The target is an RNA polymerase sigma-70 factor of the ECF subfamily, from Bacteroidota.

Target sequence: MTSVKELAEQIRQSDQRAFNKLFDLLWEPMFGYAASLIQDETAAQDLQQEVWIDYWKRRENIQTDNIKAYLYKAMRYKCYNYLRNNKIPDAHLELAETIGVEPAISANADVLDLNFRIDKILASLPQRCQEIFLLSRINELSNKEISQTLNISQRTVENQISLALRRLKKDLEIIRMFLCL

Starting minibinder: DSVEDLISPLSDLLERFVEALSSLFGSDDPTSSSFYDLNRRFFREFFNMYMTFASSDDDDDSEVFEFMMDDLFDILKIVFRIFLRRFLRSRR

Predicted structure:
Amino acid sequence: MTSVKELAEQIRQSDQRAFNKLFDLLWEPMFGYAASLIQDETAAQDLQQEVWIDYWKRRENIQTDNIKAYLYKAMRYKCYNYLRNNKIPDAHLELAETIGVEPAISANADVLDLNFRIDKILASLPQRCQEIFLLSRINELSNKEISQTLNISQRTVENQISLALRRLKKDLEIIRMFLCL
Amino acid sequence: DSVEDLISPLSDLLERFVEALSSLFGSDDPTSSSFYDLNRRFFREFFNMYMTFASSDDDDDSEVFEFMMDDLFDILKIVFRIFLRRFLRSRR
Repeated sequence: MTSVKELAEQIRQSDQRAFNKLFDLLWEPMFGYAASLIQDETAAQDLQQEVWIDYWKRRENIQTDNIKAYLYKAMRYKCYNYLRNNKIPDAHLELAETIGVEPAISANADVLDLNFRIDKILASLPQRCQEIFLLSRINELSNKEISQTLNISQRTVENQISLALRRLKKDLEIIRMFLCL
Repeated sequence: DSVEDLISPLSDLLERFVEALSSLFGSDDPTSSSFYDLNRRFFREFFNMYMTFASSDDDDDSEVFEFMMDDLFDILKIVFRIFLRRFLRSRR
């Protein structure tokens, strides 16, 4: 049986099979640990998913003799931050509840309310970016007019509009992809 | 190996996830533990797809892929919570 130390070294080299073996070994005990700390099994599950995603993303840069201790420490930090920050509802929960649990492929405008989705995406952008996008889209100001109104360069206006449109397009593409179940 | 090539496999896996949650909800004797175990198994499958394609390491497709997968993982959390809430409410 491959040791945890050997698995950690293989994972540093991007070995996906080694990652899956370590995941299968540690998931249940780390879940129990997190659930005991925060008394919220759903949050414990979500926090542990973040630990594993972060581990894979950072795998080449982690230098430790004891990956199990590293992962439990990462789990503990996630749990403490959760307890400190209070439980705030996920902003995406409203969209999924509107769709329902048994989606049929549907042209139902209420389920796919574009304005509701746009509002959610815009709220995730920096405040200045939101303002520029609204002036451009809703008030139909030119980039020059926005530049004069906000006293910023026209190139800054163009960059912020491009950022907002790119974010909106990618998020809508992802949602459209999943709603075509 | 473009991002567009991932849409069909991800959609199929998401359909299987929703079908599995629906089936568990309608089964004879589901438990909360059953929902958490199902979610773990599907998270592993989604994450394996992420690991396979995240190793592609140059150009605009990599950035689009990371945004797509971040949003997908958030959506999976929401889908799971909806089914679990309905299960818990149905037991009252």

Every structure here is computed, and every binding verdict is drawn from those models rather than from measurement.

## Design 1: Y36L

Problem: Is the Y36L variant predicted to bind less well than the starting binder, our first reference?

Solution: Yes, less well. Leucine replaces an aromatic ring and its hydroxyl in the binder's second helix. Neither version docks convincingly, so contacts cannot explain the drop.

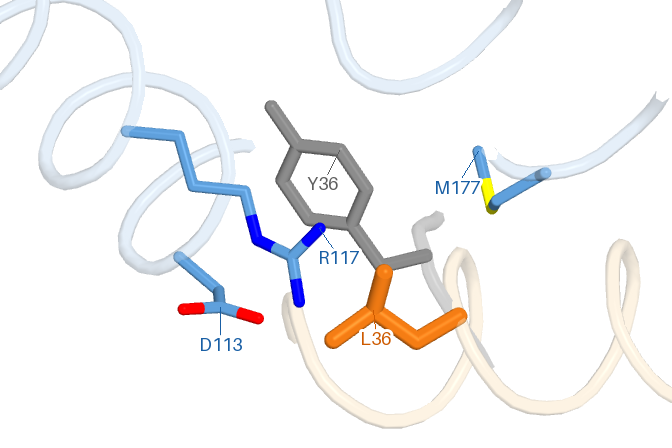
Y36L near target Asp113, Arg117 and Met177, with the old side chain gray, the new one orange and target residues blue. Dashes in these pictures mark polar contacts in a single prediction; the text goes by what most predictions agree on, which may be fewer bonds.

## Design 2: D71E, R81K, R86K

Problem: Do D71E, R81K and R86K improve the modelled fit to the target?

Solution: No, predicted binding worsens. All three mutations preserve charge in the binder's third helix, and its placement remains too uncertain to interpret.

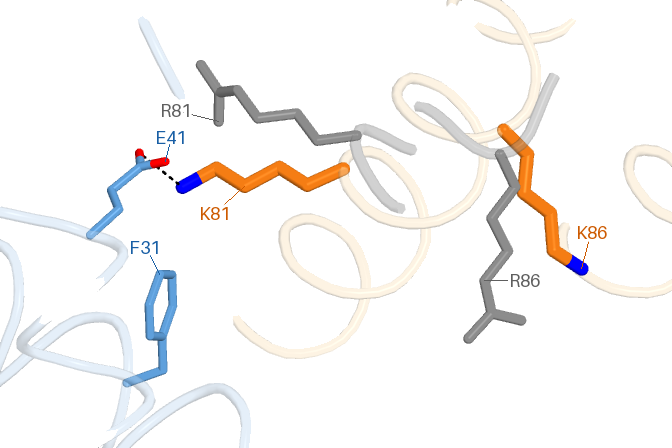
R81K and R86K, with target Phe31 and Glu41.

## Design 3: M51I

Problem: Does M51I tend to improve or spoil predicted binding?

Solution: It tends to spoil it. A branched side chain replaces flexible methionine in the second helix, again without a reliable pose to explain the result.

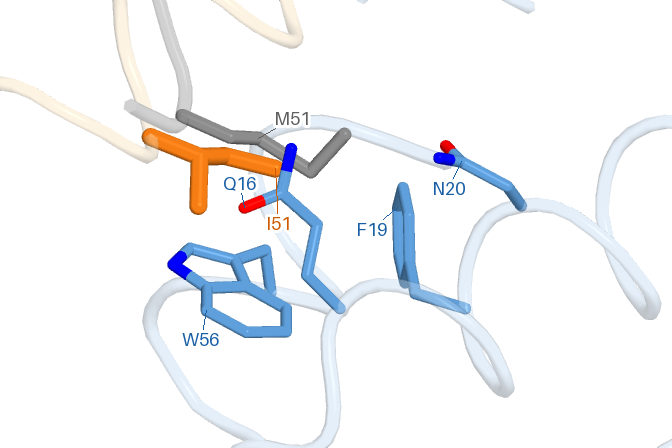
M51I beside target Gln16, Phe19, Asn20 and Trp56.

## Design 4: F47L

Problem: Would the F47L variant be expected to bind less well than the reference?

Solution: No, it is predicted to bind better. The binder now has a credible pose, with Leu47 in its second helix resting against target Phe19 and Phe23. Leucine may fit this aromatic patch more easily than a bulky ring does. This design becomes the reference.

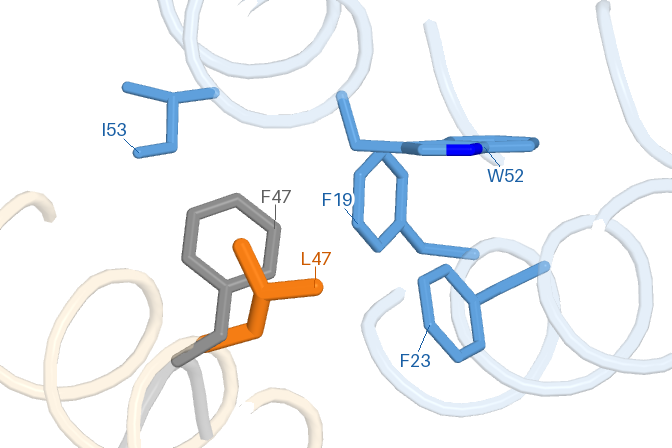
F47L among target Phe19, Phe23, Trp52 and Ile53.

## Design 5: N39E

Problem: Does N39E improve complementarity in the model?

Solution: No, predicted binding worsens sharply. Binder Asn39, in the second helix, lies against target Gln45 and hydrogen-bonds to it. With glutamate there is no longer a dependable pose, perhaps because the site tolerates a longer, negative side chain poorly.

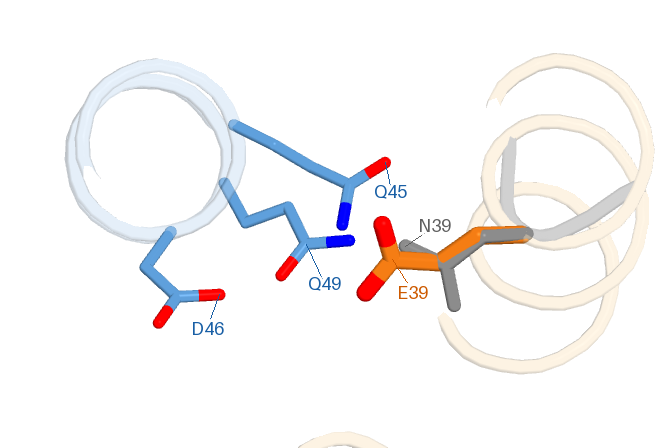
N39E on the earlier pose, with target Gln45, Asp46 and Gln49.

## Design 6: Y36L

Problem: With Leu47 in the binder, does Y36L help or hurt predicted binding?

Solution: It hurts. Binder Tyr36 touches target Glu41, Thr42 and Gln45, and hydrogen-bonds to both the side chain and backbone of Thr42. Leucine instead meets target Phe31 and makes a backbone hydrogen bond to Gln45.

The binder shifts, and its Asp70 and Lys77 gain salt bridges to target Lys57 and Glu50. These apparently cannot make up for the tyrosine.

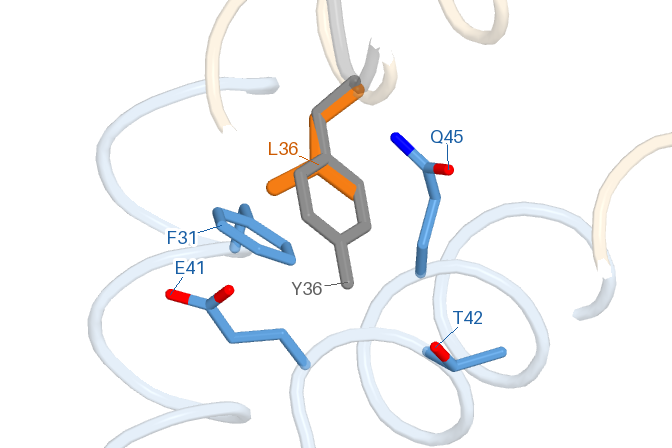
Y36L with target Phe31, Glu41, Thr42 and Gln45.

## Design 7: M68A

Problem: Is the M68A variant predicted to bind less well than the reference?

Solution: No, far better. Neither methionine nor alanine at this third-helix position keeps contact with the target, yet the pose moves. The effect is probably indirect, perhaps through how the binder's helices settle together. M68A joins F47L in the reference.

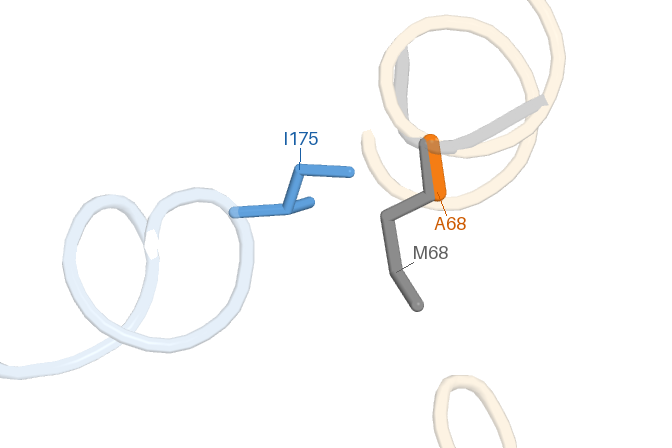
M68A with target Ile175.

## Design 8: P9A

Problem: Does P9A improve the computed fit?

Solution: No, predicted binding is essentially unchanged. Alanine generally suits a helix better than proline, but neither engages the target from this spot in the binder's first helix. Although the pose shifts, the reference stays.

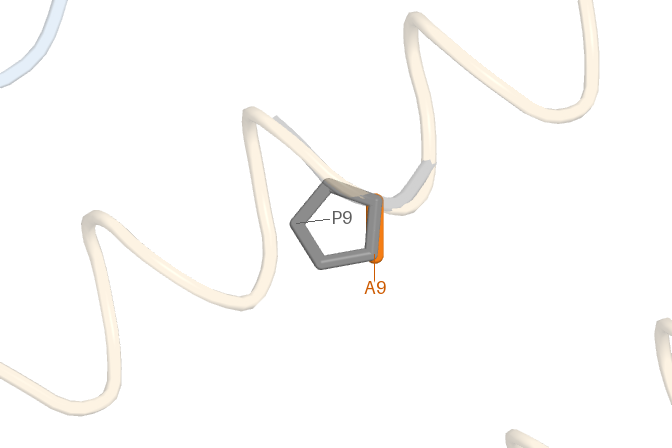
P9A, with no target residue close enough to draw.

## Design 9: P30A, R44K, M69F

Problem: Do P30A, R44K and M69F together improve or spoil predicted binding?

Solution: They improve it. In the binder's second helix, Lys44 does what arginine did, lying against target Asn20 and Phe23 and forming a salt bridge with Asp24. Binder positions 30, in a loop, and 69, in the third helix, have no lasting target contact before or after.

The pose moves and binder Phe46 leaves target Ile53. The contacts do not account for the gain or single out a mutation. All three enter the reference.

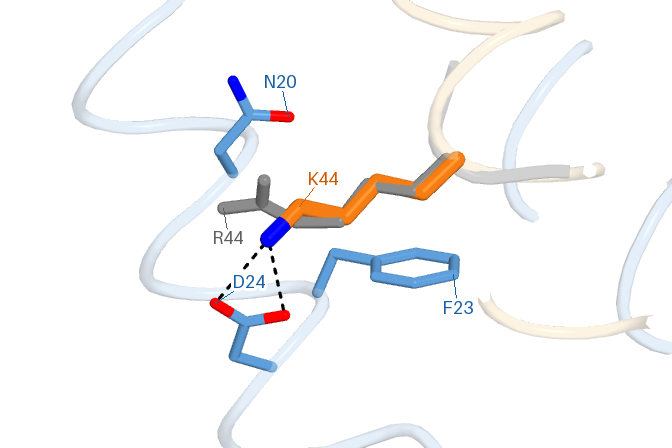
R44K with target Asn20, Phe23 and Asp24.

## Design 10: M51I, F80L, F83Y

Problem: Would M51I, F80L and F83Y be expected to weaken binding?

Solution: Yes, the predicted loss is large. Binder Ile51 keeps methionine's contacts with target Gln16, Phe19 and Trp56, while position 83 stays off the interface. In the third helix, Leu80 loses the contacts phenylalanine made with target Thr42 and Gln45.

As the binder shifts, its Asn39 stops packing against target Gln45 and its Glu66 loses a salt bridge to target Lys57. The missing ring is a plausible cause, but F80L is not isolated here.

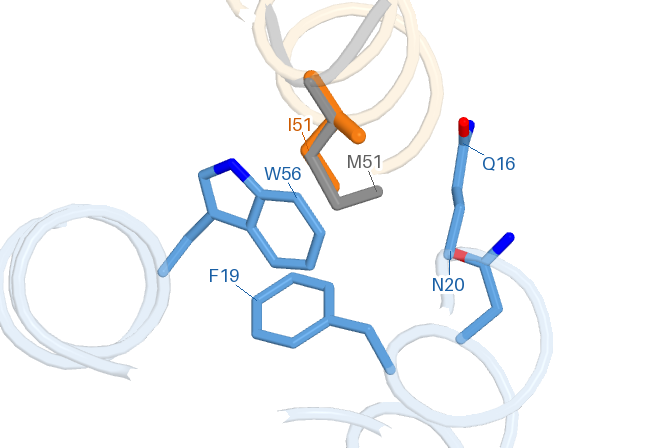
M51I with target Gln16, Phe19, Asn20 and Trp56.

## Design 11: K44R, L47M, F65Y

Problem: Do K44R, L47M and F65Y improve modelled complementarity?

Solution: No, predicted binding stays about level, and the reference stands. Binder Arg44 preserves the salt bridge to target Asp24. Met47 keeps leucine's contacts with target Phe19 and Ile53 but loses Phe23, while binder Phe46 regains target Ile53. Binder position 65 makes no consistent contact either way. These conservative swaps seem tolerated as a set.

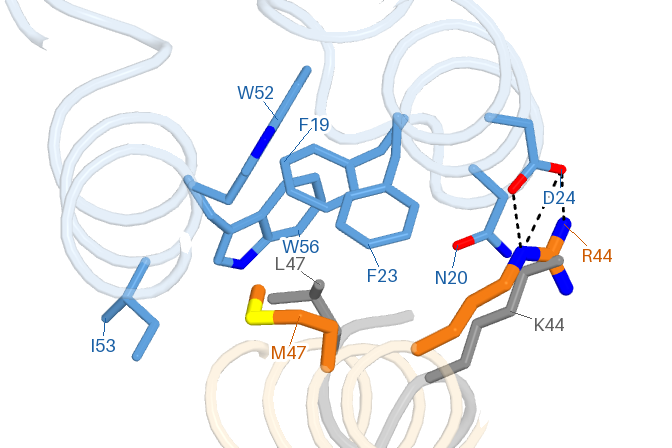
L47M and K44R, with target Phe19, Phe23, Asp24 and Ile53.

## Design 12: Y36L, K44R, M51I

Problem: Do Y36L, K44R and M51I tend to help or harm predicted binding?

Solution: They harm it greatly. Binder positions 44 and 51 keep their partners. Leu36 still reaches target Glu41 and Gln45, with a backbone hydrogen bond to the latter, but gives up tyrosine's contact with Phe31 and both hydrogen bonds to Thr42.

The pose shifts, and binder Asn39 and Phe80 no longer pack against target Gln45. Y36L is the likeliest cause, since it also hurts alone, though the others may contribute.

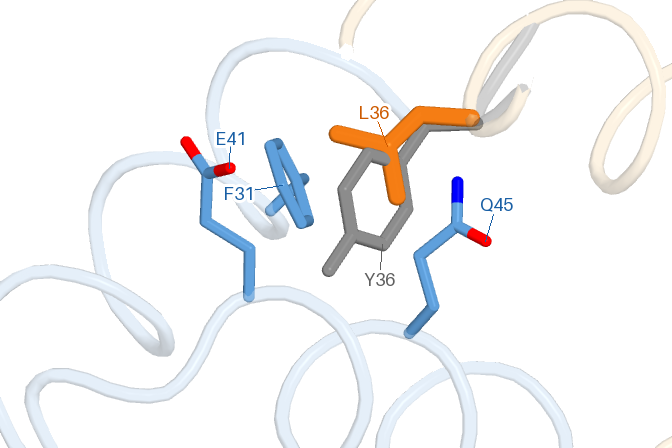
Y36L with target Phe31, Glu41 and Gln45.

## Design 13: M51I

Problem: Is M51I alone predicted to bind less well than the current reference?

Solution: No, about as well. Like methionine, isoleucine covers target Gln16, Phe19 and Trp56. The pose moves, and binder Ile82 picks up target Leu179. Either hydrophobic side chain seems to serve in this background, suggesting that M51I alone does not explain designs 10 and 12. The reference keeps methionine.

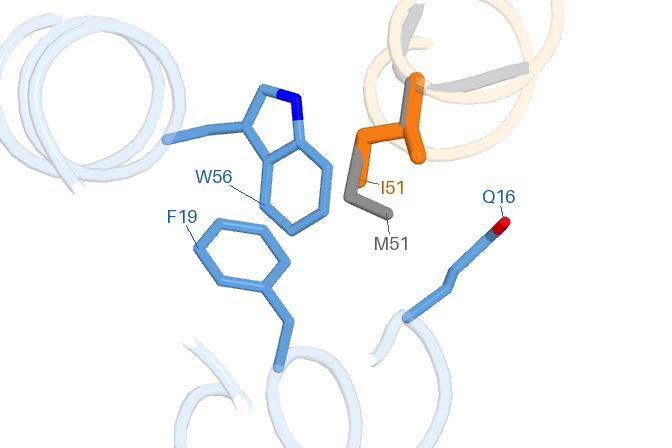
M51I against target Gln16, Phe19 and Trp56.

## Design 14: N39E

Problem: Does N39E improve the modelled interface of the current reference?

Solution: No, predicted binding worsens. Binder Glu39 keeps asparagine's packing and hydrogen bond with target Gln45 and adds a bond to Gln49, but it brings negative charge close to target Asp46. Binder Tyr36 gains a backbone hydrogen bond to target Gln45, while binder Phe80 loses touch with that residue. Repulsion may outweigh the extra bonds, which would also fit design 5.

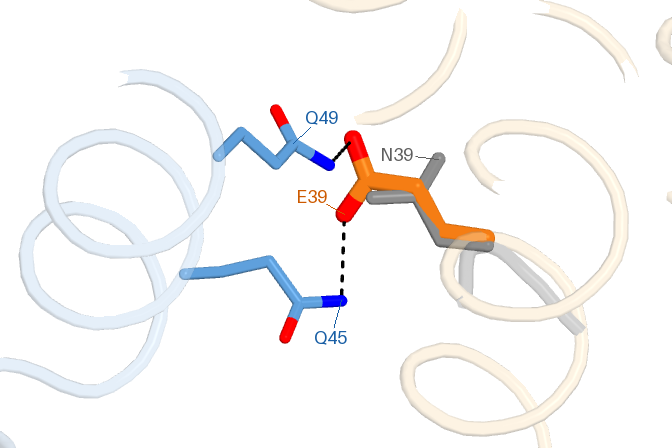
N39E with target Gln45 and Gln49.

## Design 15: S33A

Problem: Does S33A improve or spoil predicted binding?

Solution: It seems to do neither. The mutation removes a hydroxyl from the binder's second helix, where neither side chain has a stable target partner. The reference is unchanged.

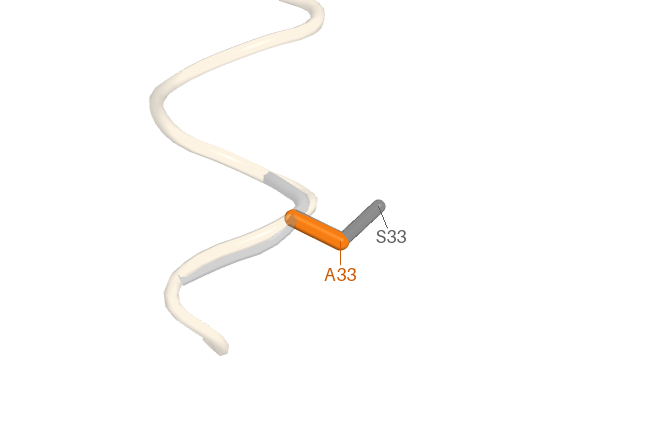
S33A, with no target residue near enough to show.

## Design 16: Y36H, N39T, T52N

Problem: Would Y36H, N39T and T52N be expected to weaken binding?

Solution: Yes, predicted binding is much weaker. Binder His36 touches target Phe31 and hydrogen-bonds to Gln45, but loses tyrosine's hold on Glu41 and Thr42. Binder Thr39 still lies against target Gln45, without asparagine's hydrogen bond.

Binder Asn52 bonds to target Gln16, which threonine only grazed, and binder Phe46 regains target Ile53. The losses at 36 and 39 probably outweigh these gains, though their shares cannot be separated.

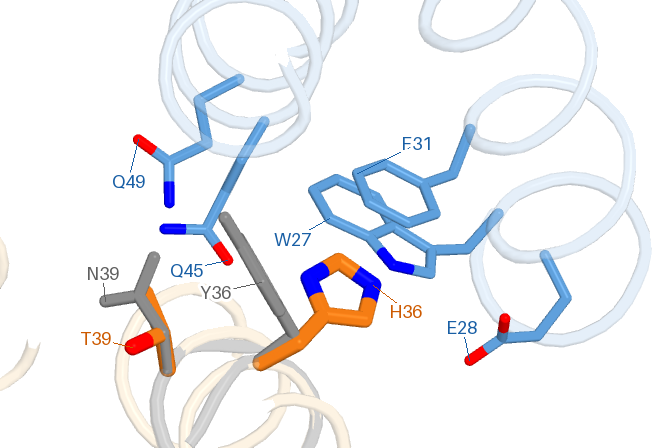
Y36H and N39T, with target Trp27, Glu28, Phe31, Gln45 and Gln49.

## Design 17: L47Q

Problem: Does L47Q improve the computed fit?

Solution: No, predicted binding falls steeply. Glutamine keeps leucine's contacts with target Phe19 and Ile53 but loses Phe23, and the pose shifts. Methionine also loses that contact in design 11 with no net penalty, so the likelier problem is a polar amide in a hydrophobic patch.

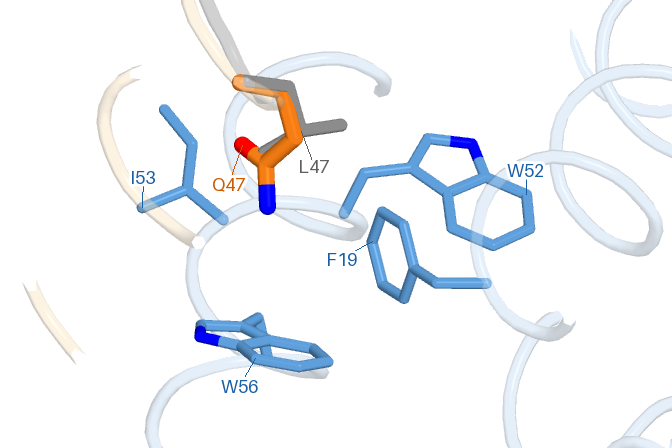
L47Q among target Phe19, Trp52, Ile53 and Trp56.

## What the predictions favor

The best overall is design 9, carrying P30A, R44K, F47L, M68A and M69F. It has a confidently modelled interface and is predicted to bind far better than the start.

Final minibinder: DSVEDLISPLSDLLERFVEALSSLFGSDDATSSSFYDLNRRFFKEFLNMYMTFASSDDDDDSEVFEFAFDDLFDILKIVFRIFLRRFLRSRR

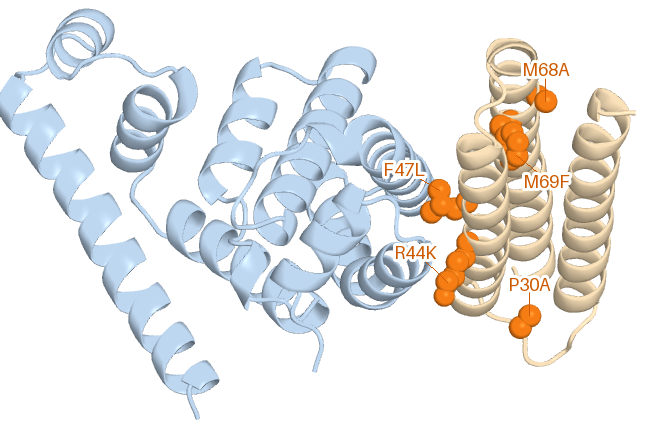
The final complex, with the target pale blue, the binder pale orange and the mutated side chains as orange spheres.

The predictions favor a hydrophobic center on the binder's second helix. Position 47, facing target Phe19, Phe23 and Ile53, does better with leucine than with phenylalanine or glutamine, and appears to accept methionine. Position 51 takes methionine or, in the final background, isoleucine. Binder Phe43, Tyr50 and Phe73, never varied, extend the packing over target residues including Trp27, Trp52, Ile53 and Trp56.

At the polar edge, the models prefer binder Tyr36, which both packs and hydrogen-bonds at target Thr42, and neutral Asn39 against target Gln45. Binder Phe80 covers the same two residues and looks worth keeping. Lysine or arginine at binder position 44 pairs with target Asp24, while binder Glu66 and Arg81 pair with target Lys57 and Asp46. Away from the contacts, alanine at binder position 68 is strongly favored over methionine.

The changes to avoid, by these predictions, are replacing the binder's Tyr36, putting negative charge at 39 beside target Asp46, and making position 47 polar.